Engineer: The target is D-alanine--poly(phosphoribitol) ligase subunit 2 from Cyanophyceae: MKSIDLIEQKTKNIVSSLLPNINSEDFSDTSNLFSIGLDSVNAMTLVLKLQNAFGIKFATTDMNAENFQSVATIVKLINQKQS

The starting nanobody, numbered sequentially along its chain, is: QVQLQESGGGLVQPGGSLRLSCAASGFTSIFNVSSWVRQAPGEGREWVSDILPIFGKTYYADSVKGRFTIARDNVKNTLYLLMDSLKSDDTAVYYCARAVFDGDPDDYTRYWGQGTQVTVSS

This is the structural model for those sequences.
Amino acid sequence: MKSIDLIEQKTKNIVSSLLPNINSEDFSDTSNLFSIGLDSVNAMTLVLKLQNAFGIKFATTDMNAENFQSVATIVKLINQKQS
Amino acid sequence: QVQLQESGGGLVQPGGSLRLSCAASGFTSIFNVSSWVRQAPGEGREWVSDILPIFGKTYYADSVKGRFTIARDNVKNTLYLLMDSLKSDDTAVYYCARAVFDGDPDDYTRYWGQGTQVTVSS
């Protein structure tokens, strides 16, 4: 499994844990997370869980709706922060 | 050391408008959620609205959507609730709250103000 595939898998697992009313098969990597039920507290939890899981720190300029609205955009951001 | 102080409550007629304010001091974490929660006489607390300043996202209970607006002035560190088209069912003590994350993603501290009374009555 390539490192990008591992990033995708870990990210989707974390996101799925914060959307307990949505099966992981019922959203795609491009689904807008705020539209399918990511609430305010879980959005903050998501940021912190991603930092811990990948050993990264997001800058204030990284933390916006465009970067965090989907699994795909989150994976892109994580890959950038790890390079 | 940290404080939340609500103001702006009062008596208003049905269909009227009111703006609540919540002054915050002593908070240092950027990982936070600001909230309005209300409690009507003899009832439990009912969530009204959240603002997530980092992402610029706002959230509303169905009972207030289209009538209430949450806003936050980061310079003044003040949270607002703009209430329009008020109904008797909106009569409650309104509390501002802040959930603050200090590193553990599964643990946060919620801080509360003392509340401000809103009464909607003809």
């Amino acid at each position: 499994m390539k490192s990008i595939d591992l990033i995708e898998q870990k990210t989707k697992n974390i996101v799925s844990s914060l959307l307990p009313n949505i099966n992981s098969e019922d959203f795609s990597d491009t689904s807008n997370l705020f539209s399918i039920g990511l609430d305010s507290v879980n959005a903050m939890t998501l940021v912190l869980k991603l930092q811990n899981a990948f050993g990264i720190k997001f800058a204030t300029t990284d933390m916006n709706a465009e970067n965090f609205q989907s699994v795909a955009t989150i994976v892109k951001l994580i890959n950038q922060k790890q390079s | 050391q940290v404080q939340l102080q609500e103001s702006g409550g009062g008596l208003v007629q049905p269909g009227g408008s009111l703006r609540l304010s919540c002054a915050a001091s002593g908070f240092t974490s950027i990982f936070n959620v600001s909230s309005w929660v209300r409690q009507a006489p003899g009832e439990g607390r009912e969530w009204v609205s959240d603002i997530l300043p980092i992402f610029g996202k706002t959230y509303y209970a169905d009972s207030v959507k289209g009538r209430f607006t949450i806003a936050r002035d980061n310079v003044k560190n003040t949270l607002y609730l703009l209430m329009d088209s008020l109904k008797s069912d909106d009569t409650a003590v309104y509390y501002c709250a802040r959930a603050v994350f200090d590193g553990d993603p599964d643990d946060y501290t919620r801080y509360w103000g003392q509340g401000t009374q809103v009464t909607v009555s003809s």

Analyst: Every structure and outcome here is a computed prediction, not an experimental result.

Engineer: In the binder's CDR3, Pro105 rests against target Leu48 and Lys49, and its backbone hydrogen-bonds to Thr45. Is the P105Y mutant predicted to be the better binder?

Analyst: No, it is predicted comparable, so proline stays. Tyrosine finds no lasting contact, while binder Asp106 gains packing against target Lys49. Proline's contacts may contribute little.

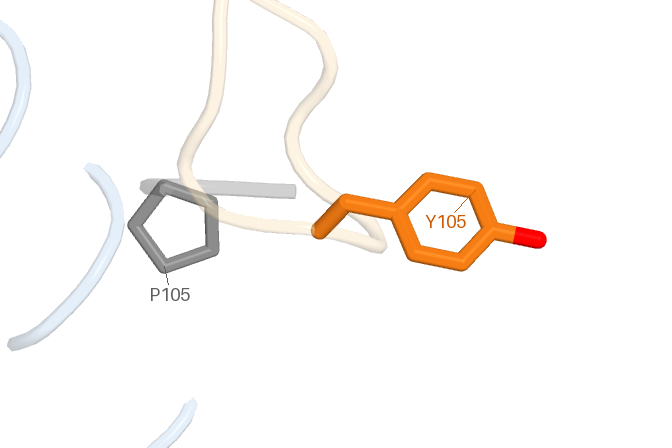
P105Y, with the old binder overlaid on the new pose, the old side chain gray and the new orange; target residues, blue in other close-ups, are too distant to appear. Dashes in these pictures mark polar contacts in a single prediction; only those that persist from model to model count as bonds in the text.

Engineer: Leu52 in CDR2 touches target Met44. Can L52K out-bind the running best?

Analyst: No, it is predicted to fall far short. No reliable pose emerges, plausibly because burying a charge beside methionine is costly.

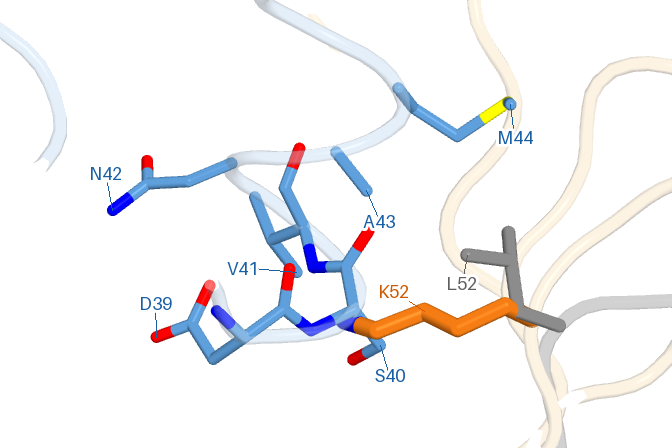
L52K overlaid on the earlier pose, with target Asp39 through Met44.

Engineer: Binder Phe31 contacts target Met44, Leu48 and Met63, and binder Lys57 contacts target Phe34. Assess whether F31Y with K57L damages binding.

Analyst: It doesn't; predicted binding improves, and both mutations carry forward. Tyr31 keeps target Met44 and Leu48 but loses Met63, while Leu57 touches target Phe34 and Ala65. Leucine may suit that nonpolar patch better than lysine, though either mutation could be responsible.

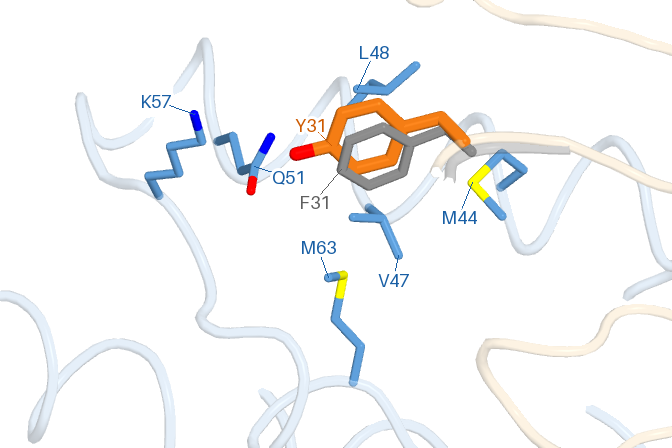
F31Y, with target Met44, Leu48, Gln51 and Met63.

Engineer: In CDR3, Phe101 lies against target Met44 and Leu48, and Asp106 forms a salt bridge with target Lys49. Is F101H with D106N predicted to bind better?

Analyst: No, it is predicted worse. His101 keeps both contacts and hydrogen-bonds to target Thr45, while Asn106 hydrogen-bonds to target Lys49. Among other shifts, binder Leu52 loses target Met44. The new hydrogen bonds may not repay the lost charge pairing and hydrophobicity.

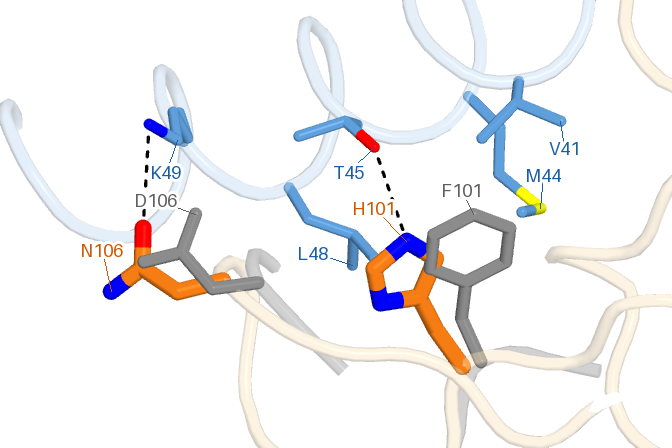
F101H and D106N, with target Met44, Thr45, Leu48 and Lys49.

Engineer: In CDR2, Asp50 hydrogen-bonds to target Ser40, and Ile54 touches target Met44 and Met63. Can D50L with I54W out-bind the running best?

Analyst: No, it falls far short in the prediction. There is no dependable pose to inspect. Leucine cannot make aspartate's side-chain hydrogen bond, and tryptophan may crowd the methionines; either could matter.

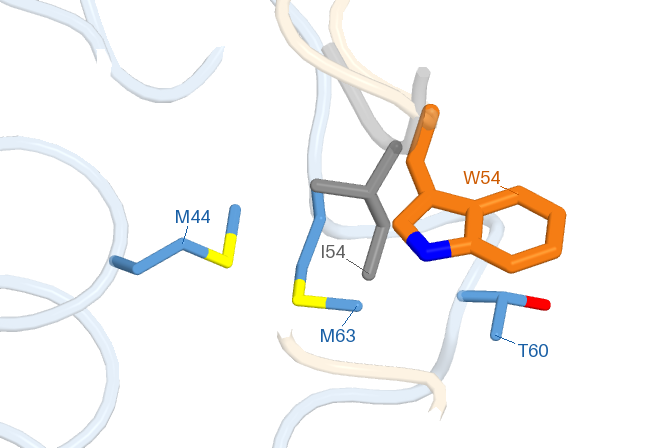
I54W, with target Met44, Thr60 and Met63.

Engineer: Tyr31 in CDR1 sits against target Met44 and Leu48. Does Y31H damage binding?

Analyst: It does; predicted binding suffers. Histidine reaches the same residues, though binder Leu57 loses target Ala65. A smaller, more polar ring probably covers this hydrophobic helix surface less well.

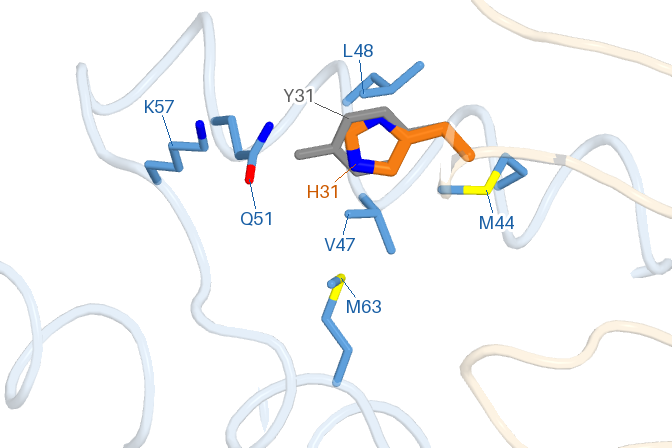
Y31H, with target Met44, Leu48 and Gln51.

Engineer: Phe55 in CDR2 nestles among target Phe34, Ala43, Val47, Met63, Asn64 and Phe68. Is F55L predicted to be the better binder?

Analyst: Yes, it is predicted better and becomes the running best. Leucine gives up target Phe34 and Ala43 but gains a backbone-to-backbone hydrogen bond with Ala65, and binder Leu52 now reaches target Ala43. The smaller side chain may let the two backbones settle closer.

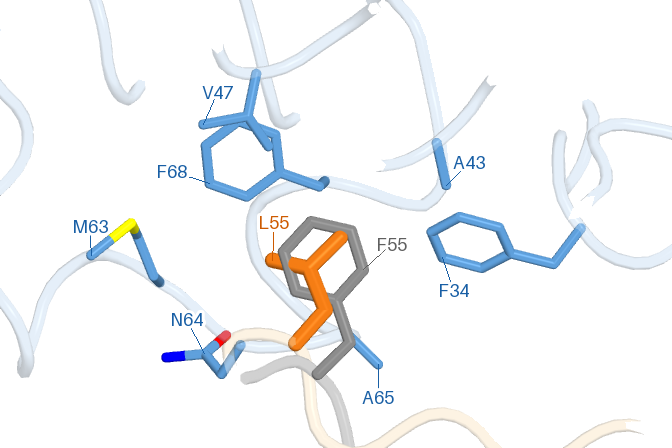
F55L, with target Phe34, Val47, Met63, Ala65 and Phe68.

Engineer: Besides that bond, binder Leu55 contacts target Val47, Met63, Asn64 and Phe68, while binder Gly103 only grazes target Asn52. Can L55W with G103N beat the running best?

Analyst: No, its modelled binding is far worse. Trp55 regains target Phe34 and Ala43 but loses the backbone bond, and binder Leu52 and Ile54 both leave target Met44. Asn103 remains marginal. Tryptophan's bulk may displace CDR2, although its effect isn't isolated.

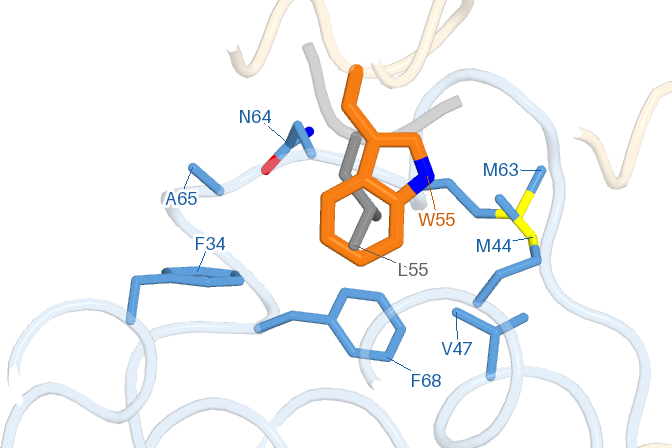
L55W, with target Phe34, Met44, Ala65 and Phe68.

Engineer: Binder Asn32 just brushes target Met44, and binder Leu55 fills the pocket by target Val47 and Phe68. Assess whether N32L with L55Q damages binding.

Analyst: It does; predicted binding suffers badly. No credible pose results. A polar amide probably suits that greasy pocket poorly, but N32L could also disturb CDR1.

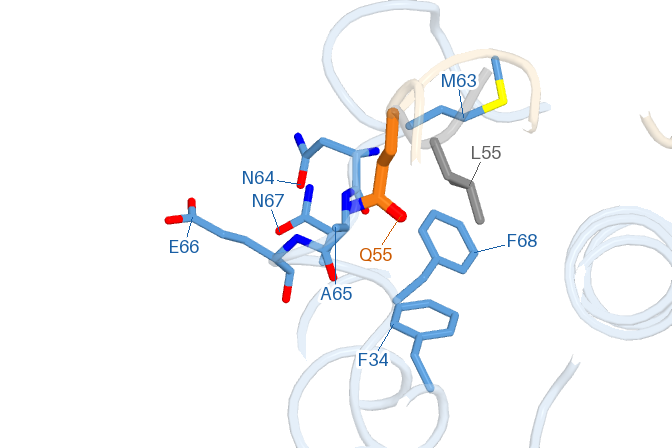
L55Q overlaid on the earlier pose, with target Phe34, Met63, Ala65 and Phe68.

Engineer: In the running best, Tyr31 touches target Met44 and Leu48 and hydrogen-bonds to Gln51, with binder Leu55 in the same pocket. Is Y31Q with L55I predicted to bind better?

Analyst: No, it is predicted far worse. Gln31 retains only target Met44. Ile55 keeps the backbone bond but trades target Val47 for Phe34. The lost aromatic ring or isoleucine's different branching could be responsible, so that bond alone seems insufficient.

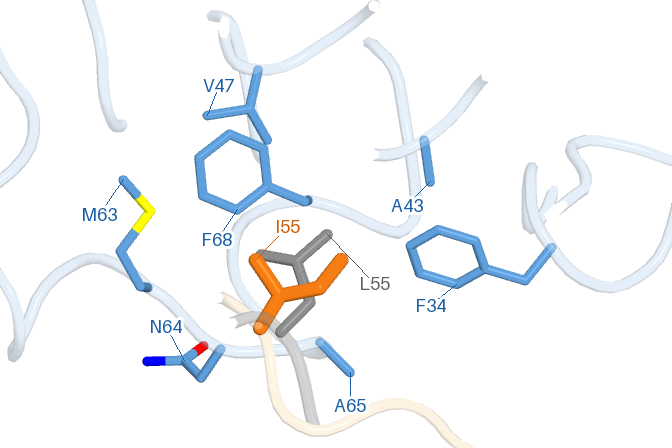
L55I, with target Phe34, Val47, Ala65 and Phe68.

Engineer: Binder Pro53 makes no persistent contact, and binder Phe101 touches target Met44 and Leu48. Can P53E with F101V out-bind the running best?

Analyst: Yes, it is predicted to, and both mutations are kept. Glu53 also lacks a stable contact, and Val101 keeps both partners. Binder Val33 gains target Val41 and Met44, while binder Ile54 shifts from target Met44 to Val47. The smaller valine may allow closer seating, or replacing proline may relax CDR2.

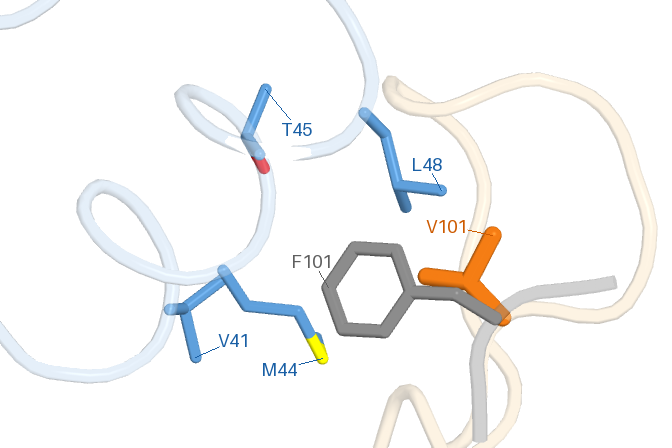
F101V, with target Val41, Met44, Thr45 and Leu48.

Engineer: Tyr108 in CDR3 leans on target Val41. Does Y108L damage binding?

Analyst: It doesn't; predicted binding is stable, and tyrosine stays. Leucine only skims target Val41 and Met44. Binder Val101 loses target Met44, and binder Pro105 loses its bond to target Thr45, suggesting these contacts are dispensable.

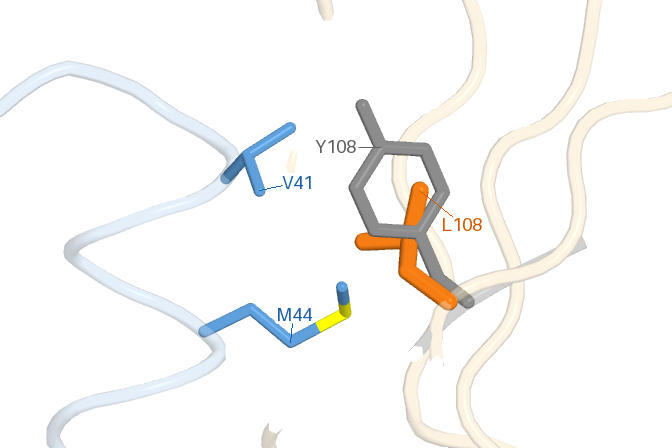
Y108L, with target Val41 and Met44.

Engineer: Binder Pro105 contacts target Thr45, Leu48 and Lys49, and binder Asp106 pairs with that lysine. Is P105M with D106Y predicted to be the better binder?

Analyst: No, it is predicted comparable, and neither is kept. Met105 meets target Leu48 and Asn52, while Tyr106 covers target Thr45, Leu48 and Lys49. New packing may offset the lost salt bridge and hydrogen bond.

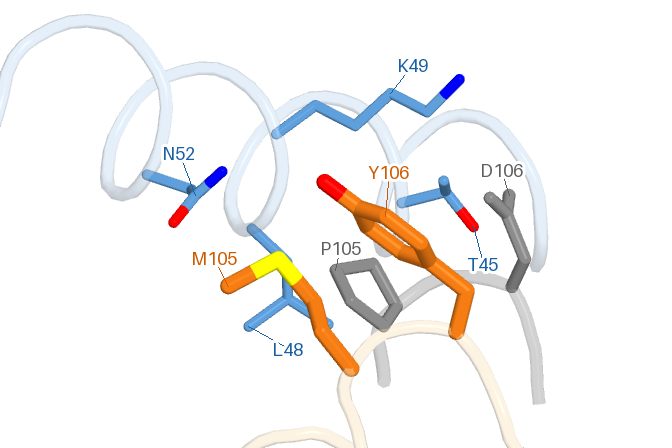
P105M and D106Y, with target Thr45, Leu48, Lys49 and Asn52.

Engineer: Binder Tyr59 hydrogen-bonds to target Leu38's backbone and lies along Asp39 and Ser40, while binder Asn32 grazes target Met44. Can N32H with Y59W out-bind the running best?

Analyst: No, the prediction is a tie, so the running best stands. Trp59 preserves those interactions and adds target Ala43, and His32 stays peripheral. Either large ring at 59 can apparently supply both packing and a hydrogen-bond donor.

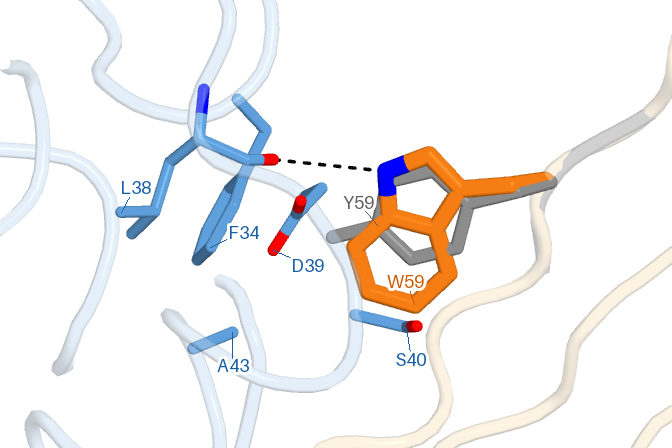
Y59W, with target Leu38, Asp39, Ser40 and Ala43.

Engineer: Binder Leu55 still touches target Val47, Met63, Asn64 and Phe68 and bonds to Ala65. Assess whether L55Y damages binding.

Analyst: It does; predicted binding drops sharply. Tyrosine hydrogen-bonds to target Ala43's backbone but loses Met63 and the Ala65 bond, and binder Tyr59 loses its bond to target Leu38. The long, polar-tipped ring probably pushes CDR2 out of position.

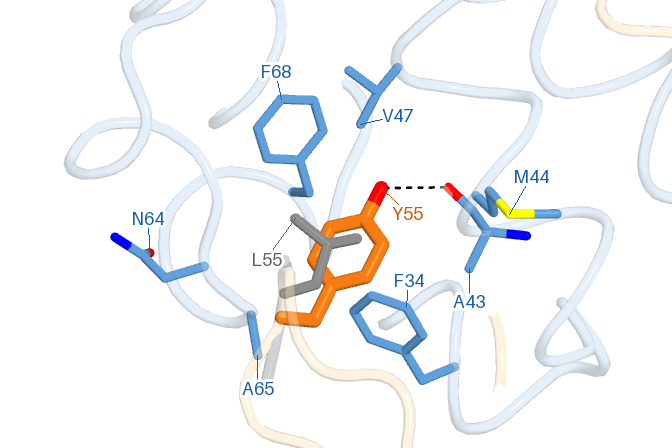
L55Y, with target Ala43, Val47, Ala65 and Phe68.

Engineer: Val33 in CDR1 contacts target Ser40, Val41 and Met44. Is V33Y predicted to bind better?

Analyst: No, it is predicted worse. Tyrosine touches the same residues, so the contacts don't explain the loss; crowding is one possibility.

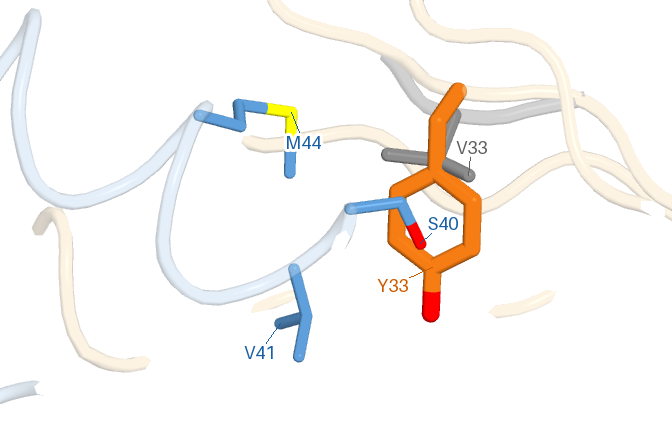
V33Y, with target Ser40, Val41 and Met44.

Engineer: Which design is best overall?

Analyst: The one carrying F31Y, P53E, F55L, K57L and F101V, predicted to bind far better than the start, with a confidently modelled interface: QVQLQESGGGLVQPGGSLRLSCAASGFTSIYNVSSWVRQAPGEGREWVSDILEILGLTYYADSVKGRFTIARDNVKNTLYLLMDSLKSDDTAVYYCARAVVDGDPDDYTRYWGQGTQVTVSS

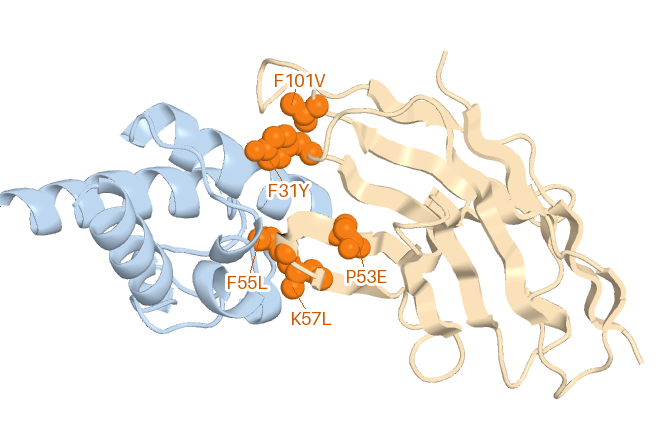
The final complex, with the target pale blue, the binder pale orange and side chains changed from the start as orange spheres.

Engineer: What does this target want from a binder?

Analyst: The predictions favor compact hydrophobic side chains against the target's Met44 helix and the pocket by Val47, Met63 and Phe68. The clearest case is leucine at binder position 55, with its backbone bond to target Ala65. On the binder, they also favor tyrosine over histidine at 31, valine over tyrosine at 33 and leucine over lysine at 52. Glu53, Leu57 and Val101 have support only from paired mutations.

At the polar edge, binder Asp50 bonds to target Ser40, and an aromatic donor at binder 59 bonds to target Leu38. Binder positions 105, 106 and 108 look more tolerant. The predictions argue against bulky rings at 33 or 55, charge at 52, and trading hydrophobic coverage for extra polar contacts.